A protein surface made of small nonpolar side chains, aromatic rings and backbone polar groups, with charged residues nearby, poses a mixed chemical problem: a binder must cover the nonpolar atoms while paying for any water it strips from the polar ones. The target here, a general stress protein from Pseudomonadota, presents such a site, and the starting design is a helical minibinder of 88 residues. All structures and all changes in binding come from computation, not from measurement.

Target sequence: MSTPHELEEKLWKALKSDRTIFVGLDGEGHARPLTALYEHERGPIWFFTAKDNALVQQLGDGGGRAVANFASKGHDLFACLSGALQVDIDRAVIDRLWNPFVAAWYEGKDDPKLALLRFDADDAEVWENANSMLAGVKMLVGIDPKKDYKDHVAKVDLH

Starting binder: SEEERRRQVRRLKRQAERLIRKLRRLNRRYIREYGGGNEEIRQAIKRASRALKELKKWIEEGRDPDDLEFAVDFGKRMIRRVERLLRQ

Backbone model:
């Protein structure tokens, strides 16, 4: 059985490999599939989208609480992340995260239709499927053991 | 290993080159059969071209082979979309 720290590492690796995650605002409508991109594990998760996307319209300039639901392609890892979602059209992040998938749909990095969402996950519940057993672990997201060990208490709600 | 990574990159580079050549052939077929006059096909070719151009840049930049694998797989899907549209 994976420790909470090991399970968070598996989550970040699976997000890097499989990328698709369903994102929705708390208490509103349907979640939407988005492609998760990040620069550093435990950092913000970014989504390229269009300015006319309903999620962008709903967020406006105030942001909101959101849930992101993930299932790995092999169905061996599942996650529900909670955090803050906001529109943050950061030109430097767009440049660094630009890729063939995004490039297909836009007139380059400066396309006026392009929007960028920032998701700052603060907690998650993660399930690992091992030998047909699904075990769930709750964890705080973004805690670096070396960086956070002295300054933060990990909030893990184990059953 | 590093040797396995080098083999992976060479394989992915060859696959990308084949996709680029295939897209050129599909574009010639499109022009021949439709005179350039089908918006859905035009957009599919444009999107595939954008994806493959960026993939070529990633290969030249020496991006991580797992990223390249994902990008090649995406390029394949874009090409298959163009092929499907041309058959209808």
């Amino acid at each position: 059985m994976s420790t909470p720290h090991e399970l968070e590492e598996k989550l970040w690796k699976a997000l890097k490999s499989d990328r698709t995650i369903f994102v929705g605002l708390d208490g509103e409508g349907h979640a939407r599939p988005l492609t998760a991109l990040y620069e550093h594990e435990r950092g913000p998760i970014w989504f390229f989208t269009a300015k006319d996307n309903a999620l962008v319209q709903q967020l406006g300039d105030g942001g909101g609480r959101a849930v992101a639901n993930f299932a790995s392609k092999g169905h061996d890892l599942f996650a529900c992340l909670s955090g803050a979602l906001q529109v943050d059209i950061d030109r430097a992040v767009i440049d660094r995260l630009w890729n063939p998938f995004v490039a297909a749909w836009y007139e380059g990095k400066d396309d006026p239709k392009l929007a960028l969402l920032r998701f700052d996950a603060d907690d998650a519940e993660v399930w690992e499927n091992a030998n047909s057993m699904l075990a769930g672990v709750k964890m705080l997201v973004g805690i670096d053991p070396k960086k956070d060990y002295k300054d933060h208490v990990a909030k893990v709600d184990l059953h | 290993s590093e040797e396995e990574r080098r083999r992976q990159v060479r394989r992915l580079k060859r696959q990308a080159e084949r996709l680029i050549r295939k897209l050129r052939r599909l574009n010639r077929r499109y022009i021949r059969e439709y005179g350039g006059g089908n918006e859905e096909i035009r957009q599919a070719i444009k999107r595939a071209s954008r994806a493959l151009k960026e993939l070529k840049k990633w290969i030249e930049e020496g991006r991580d082979p797992d990223d390249l694998e994902f990008a090649v797989d995406f390029g394949k899907r874009m090409i298959r979309r163009v092929e499907r549209l041309l058959r209808q």

The binder meets the target with its second and third helices. From helix 2, R47 lies against target A104 and W105, A51 against P100, E54 across W98, N99, P100 and A103, and W58 against N99 and P100. Binder R50 covers A103 and A104, hydrogen bonds to the A104 backbone and, like K46, forms a salt bridge with target E107. From helix 3, A71 touches target P100, F74 covers P100, F101 and A104, F70 rests on R19, and D67 pairs with K16 and R19. Each variant is made from and compared with the template, the best design so far.

The replacement E54W lowers predicted affinity. Tryptophan keeps the glutamate's contacts with target W98, P100 and A103, and trades N99 for K109. A large ring can bury more surface, so the contacts offer no clear reason for the loss. The template keeps E54.

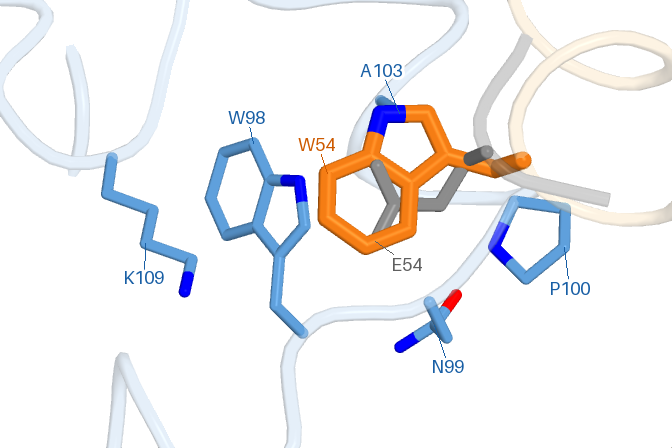
E54W, with the old side chain in gray, the new one in orange, and target W98, N99, P100, A103 and K109 in blue. Dashes in these pictures mark polar contacts in a single prediction; only those that persist from model to model count as bonds in the text.

With I31L, predicted affinity is essentially unchanged. Neither isomer makes a lasting contact with the target from this position in helix 1, and isoleucine stays.

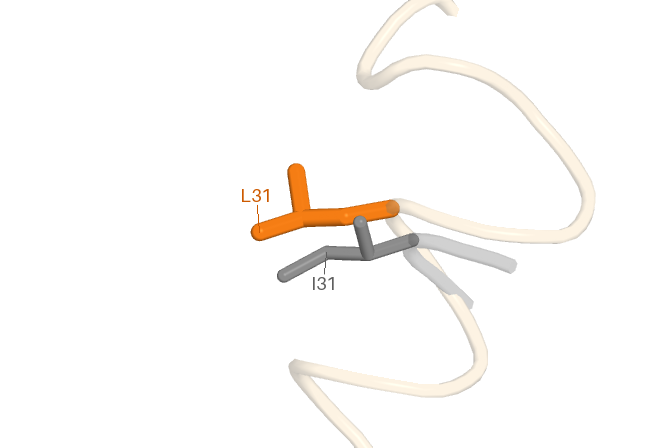
I31L, with no target residue near enough to be drawn.

R47L, in helix 2, is computed to be strongly unfavorable. The arginine lies along target A104 and W105, whereas the leucine variant cannot be placed reliably on the target. A shorter, branched side chain may lack the reach of arginine, or the flat, charged end group that suits an aromatic neighbor.

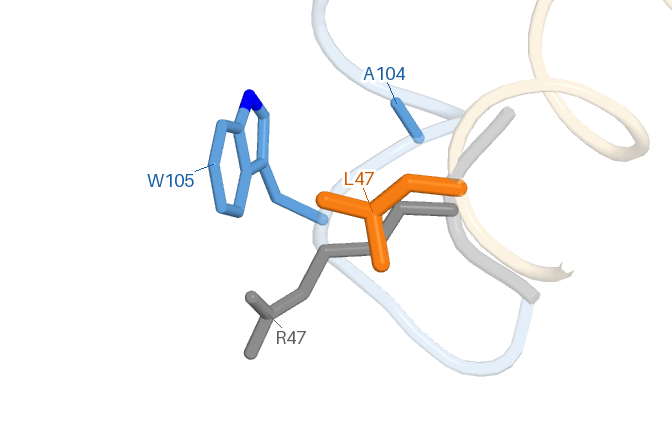
R47L beside target A104 and W105.

In helix 3, F70Y makes little difference to predicted affinity. The ring, now bearing a hydroxyl, shifts from target R19 to F101, while binder D67 loses its salt bridge to K16 and A71 parts from P100. Gains and losses may roughly cancel, and the replacement is not kept.

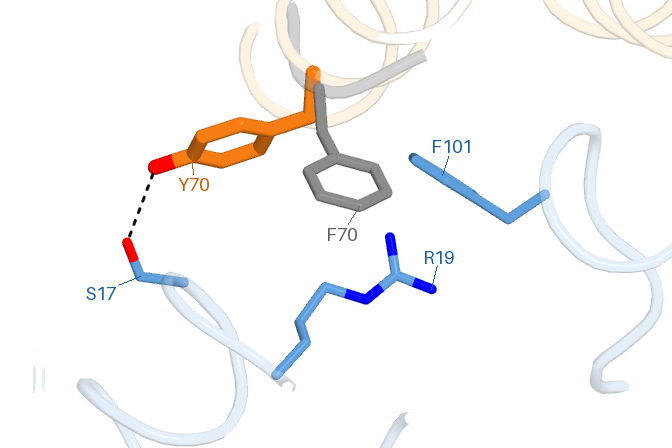
F70Y with target S17, R19 and F101.

A51L is computed to be about neutral. Leucine touches target P100 as alanine does, but its neighbors adjust: binder A71 gains F101, F74 loses P100 and A104, and D67 loses K16. The extra bulk seems to redistribute contacts without net benefit, so the template stands.

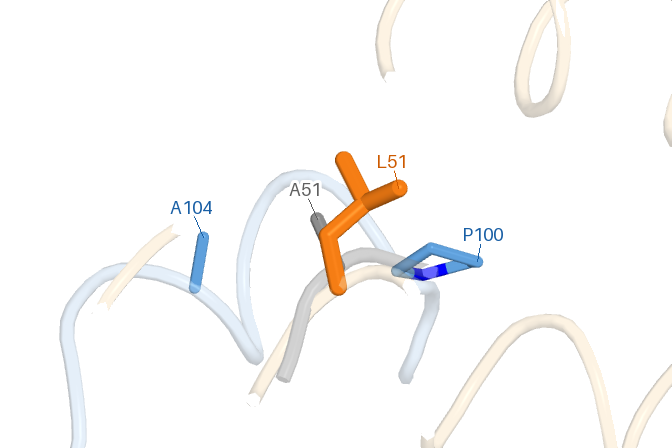
A51L next to target P100 and A104.

Predicted affinity falls sharply with E54N. The glutamate spans target W98, N99, P100 and A103, but the variant yields no dependable model of the complex. Asparagine is one methylene shorter and uncharged. Since uncharged tryptophan does less harm here, lost reach is a plausible cause.

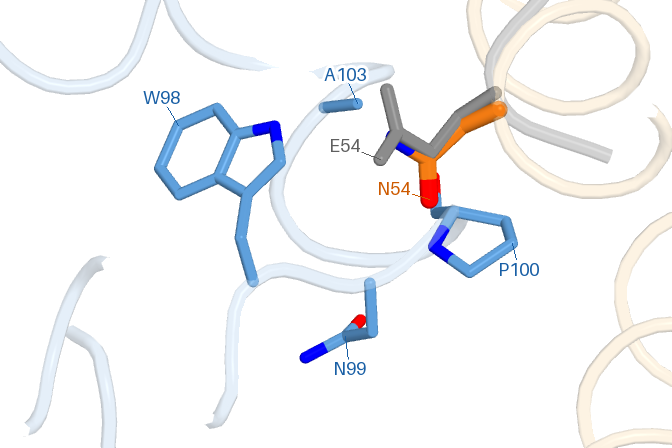
E54N among target W98, N99, P100 and A103.

A51S increases predicted affinity. Where alanine simply touches target P100, the serine hydroxyl hydrogen bonds to its backbone. Proline has no amide hydrogen, so the partner is its carbonyl oxygen, and serine probably helps by satisfying that atom with little added volume. Binder M78 also comes against target A104. This variant becomes the template.

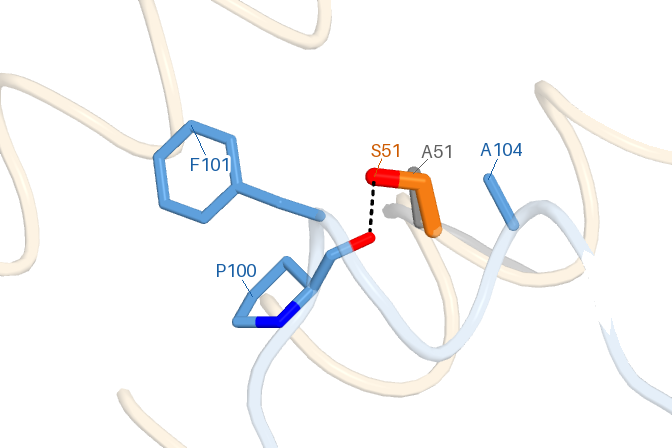
A51S with target P100, F101 and A104.

F70R is computed to be favorable. In the current template, the phenylalanine only grazes target S17 and F101. The arginine sits close to target R19, a like charge that would ordinarily repel it, so its own contacts do not explain the gain. A new contact between binder L55 and target P100 may contribute. The template now carries S51 and R70.

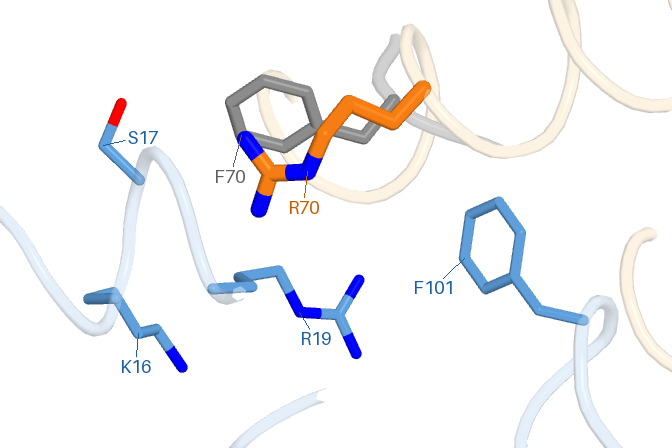
F70R near target K16, S17, R19 and F101.

Made on this template, E54W leaves predicted affinity about where it is. Tryptophan again exchanges target N99 for K109, while binder R70 settles on F101 and L55 leaves P100. The replacement is not adopted, but its earlier penalty has gone, which illustrates how the effect of a side chain depends on the sequence around it.

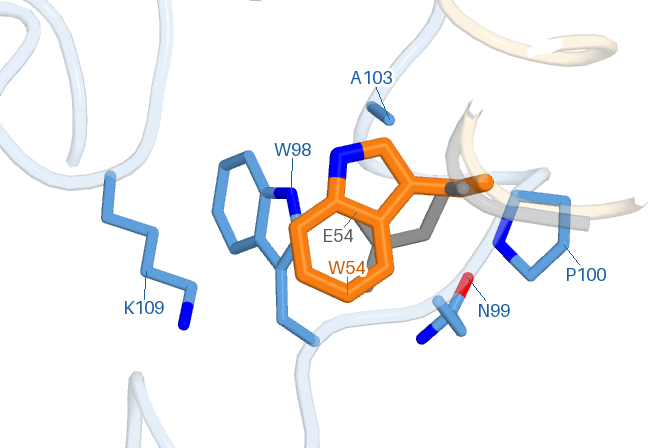
E54W with target W98, N99, P100, A103 and K109.

Predicted affinity increases with R28E+E54W+L68I+M78L. Binder positions 28, in helix 1, and 68, in helix 3, have no persistent target contact before or after. W54 covers target W98, P100, A103 and K109, and L78 only brushes A104, against which methionine sits more fully. These contacts do not account for the improvement, and no single replacement can be credited, E54W alone having been neutral. All four pass into the template.

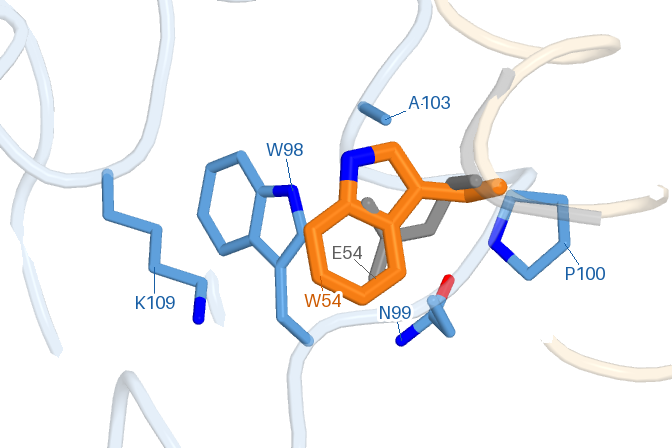
The E54W replacement of this variant, with target W98, N99, P100, A103 and K109.

S51L causes a large decrease in predicted affinity. Leucine still touches target P100 but cannot hydrogen bond to it. In addition, binder R50 loses a hydrogen bond to the A103 backbone, and F74 loses A104. Leucine was neutral as a substitute for alanine, which has no hydroxyl to give up. Here it removes a polar contact, and its bulk probably disturbs the neighboring ones.

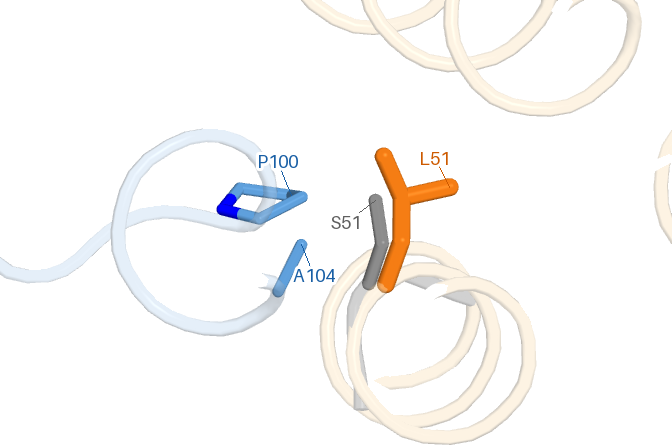
S51L beside target P100 and A104.

The combination S51L+W54H+A71G+L78M is computed to be highly unfavorable. The hydrogen bond to target P100 disappears, and the smaller histidine ring retains P100 and A103 but not W98 or K109. Binder A71 rests on P100 and F101, whereas glycine, which also tends to destabilize helices, scarcely reaches F101. Position 78 remains marginal at A104. Elsewhere, binder R50 loses its bond to A103 and its packing against Y106, and W58 loses F101. S51L alone is very costly in the predictions, so the share of the others is unknown.

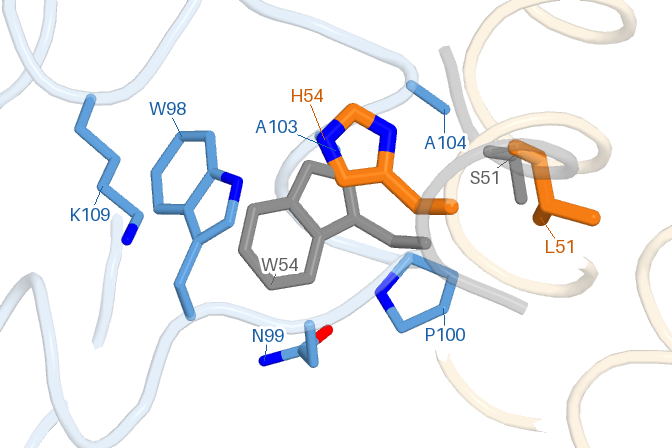
W54H and S51L with target W98, N99, P100, A103, A104 and K109.

With R29Q+S51A+W54E+R70M, predicted affinity decreases. Position 29 stays out of contact, and E54 regains target N99 in place of K109. Alanine gives up the hydrogen bond to P100. In the template, binder R70 bonds to the backbone of target S17 and lies against F101, whereas methionine only skims these residues, K16 and R19. Binder R50 also loses its bond to A103. The loss of backbone hydrogen bonds is a likely explanation, though the replacements cannot be separated.

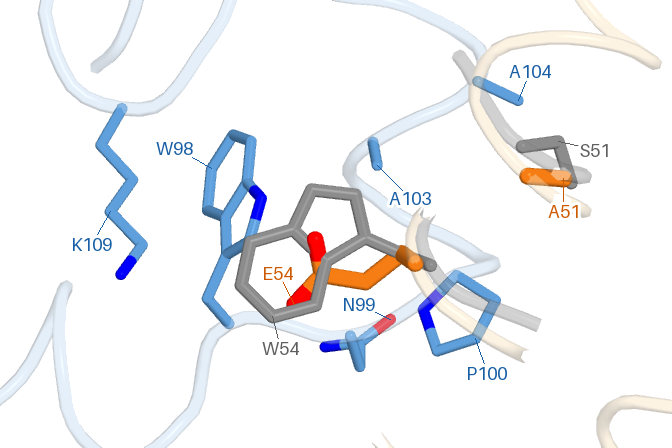
W54E and S51A with target W98, N99, P100, A103, A104 and K109.

For R47L+R50L+W58N+F74V, predicted affinity drops steeply, and no reliable binding arrangement emerges. In the template, binder R47 covers target A104 and W105, while R50 bonds to the backbones of A103, A104 and Y106 and pairs with E107. Binder W58 and F74 both lie against P100 and F101. Leucine cannot reproduce arginine's polar interactions, and asparagine and valine offer much less surface than the rings. Since R47L alone has a similar outcome, this variant does not establish the importance of the other three.

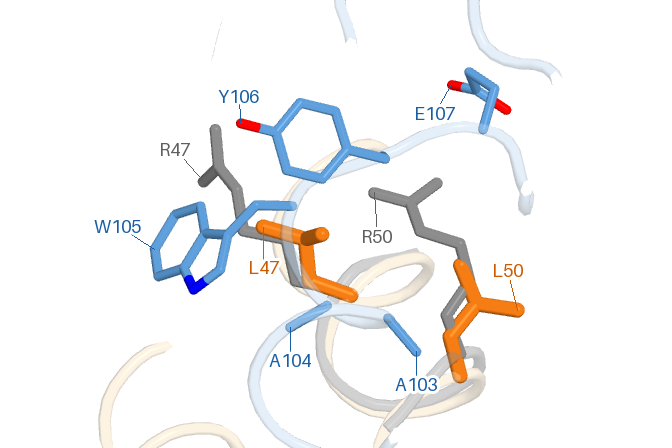
R50L and R47L, laid onto the template's pose, with target A103, A104, W105, Y106 and E107.

E61D has no appreciable effect on predicted affinity. It shortens an acidic side chain in helix 2 that does not engage the target at either length, and it is not kept.

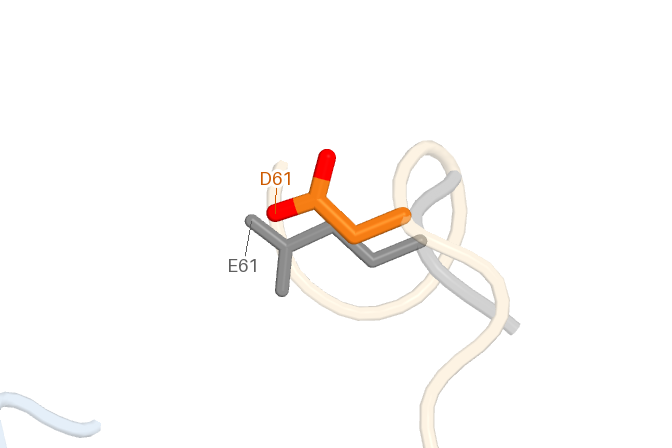
E61D, with no target residue close enough to appear.

S51L+W54E+R70E+L78M is computed to be unfavorable. Binder E70 turns the like-charge pairing with target R19 into a salt bridge and keeps F101, and D67 also pairs with R19. Against this, the backbone hydrogen bonds from binder positions 70, 51 and 50 to target S17, P100 and A103, respectively, are lost. Position 54 loses K109, W58 loses F101 and F74 loses A104, while M78 only brushes A104. The decrease is smaller than with S51L alone, so the other replacements appear to compensate in part, perhaps through the new salt bridges.

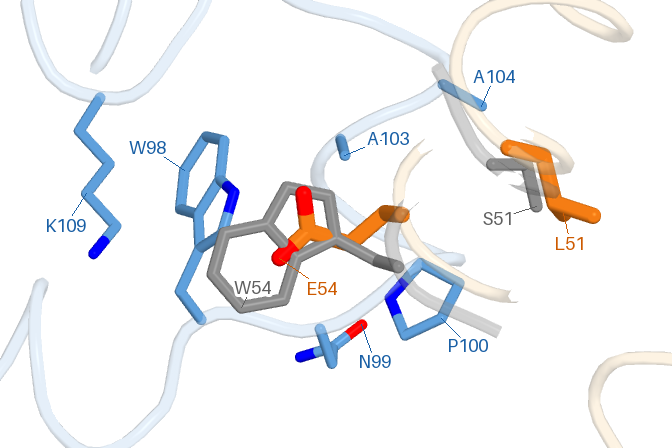
W54E and S51L with target W98, N99, P100, A103, A104 and K109.

The best design is therefore the starting binder with R28E+A51S+E54W+L68I+F70R+M78L. Its predicted affinity is far higher than that of the starting design, and its interface is modelled with confidence.

Final binder: SEEERRRQVRRLKRQAERLIRKLRRLNERYIREYGGGNEEIRQAIKRASRSLKWLKKWIEEGRDPDDIERAVDFGKRLIRRVERLLRQ

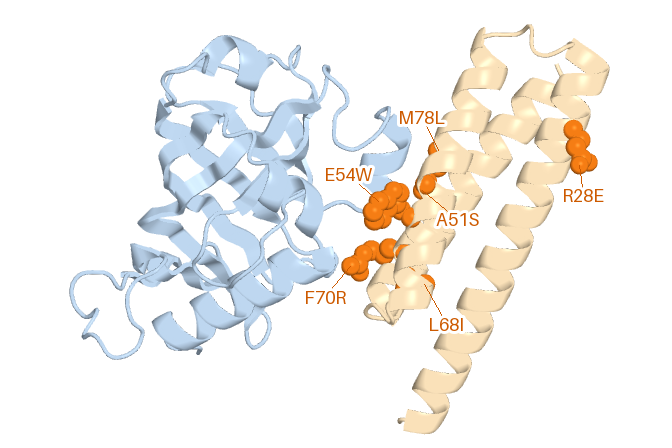
The final complex, with the target in pale blue, the binder in pale orange, and side chains that differ from the start as orange spheres.

The predictions favor a binder that covers the target from W98 to E107 while hydrogen bonding to its backbone. At binder position 51, they prefer a small donor, serine, for the P100 carbonyl. At 47, they prefer arginine against A104 and W105. Position 54 appears to need reach across W98, P100 and A103, supplied by glutamate or, in a suitable background, tryptophan. At 70, arginine is preferred to phenylalanine despite the nearby target R19. The modelled interface also includes binder R50 along the target backbone, K46 and R50 paired with E107, and W58, A71 and F74 around P100 and F101, although none of these is tested alone.

The replacements to avoid are leucine at 47, asparagine at 54 and leucine in place of serine at 51. Conservative changes away from the interface do little on their own, and added salt bridges to target R19 are not predicted to make up fully for lost backbone hydrogen bonds and packing.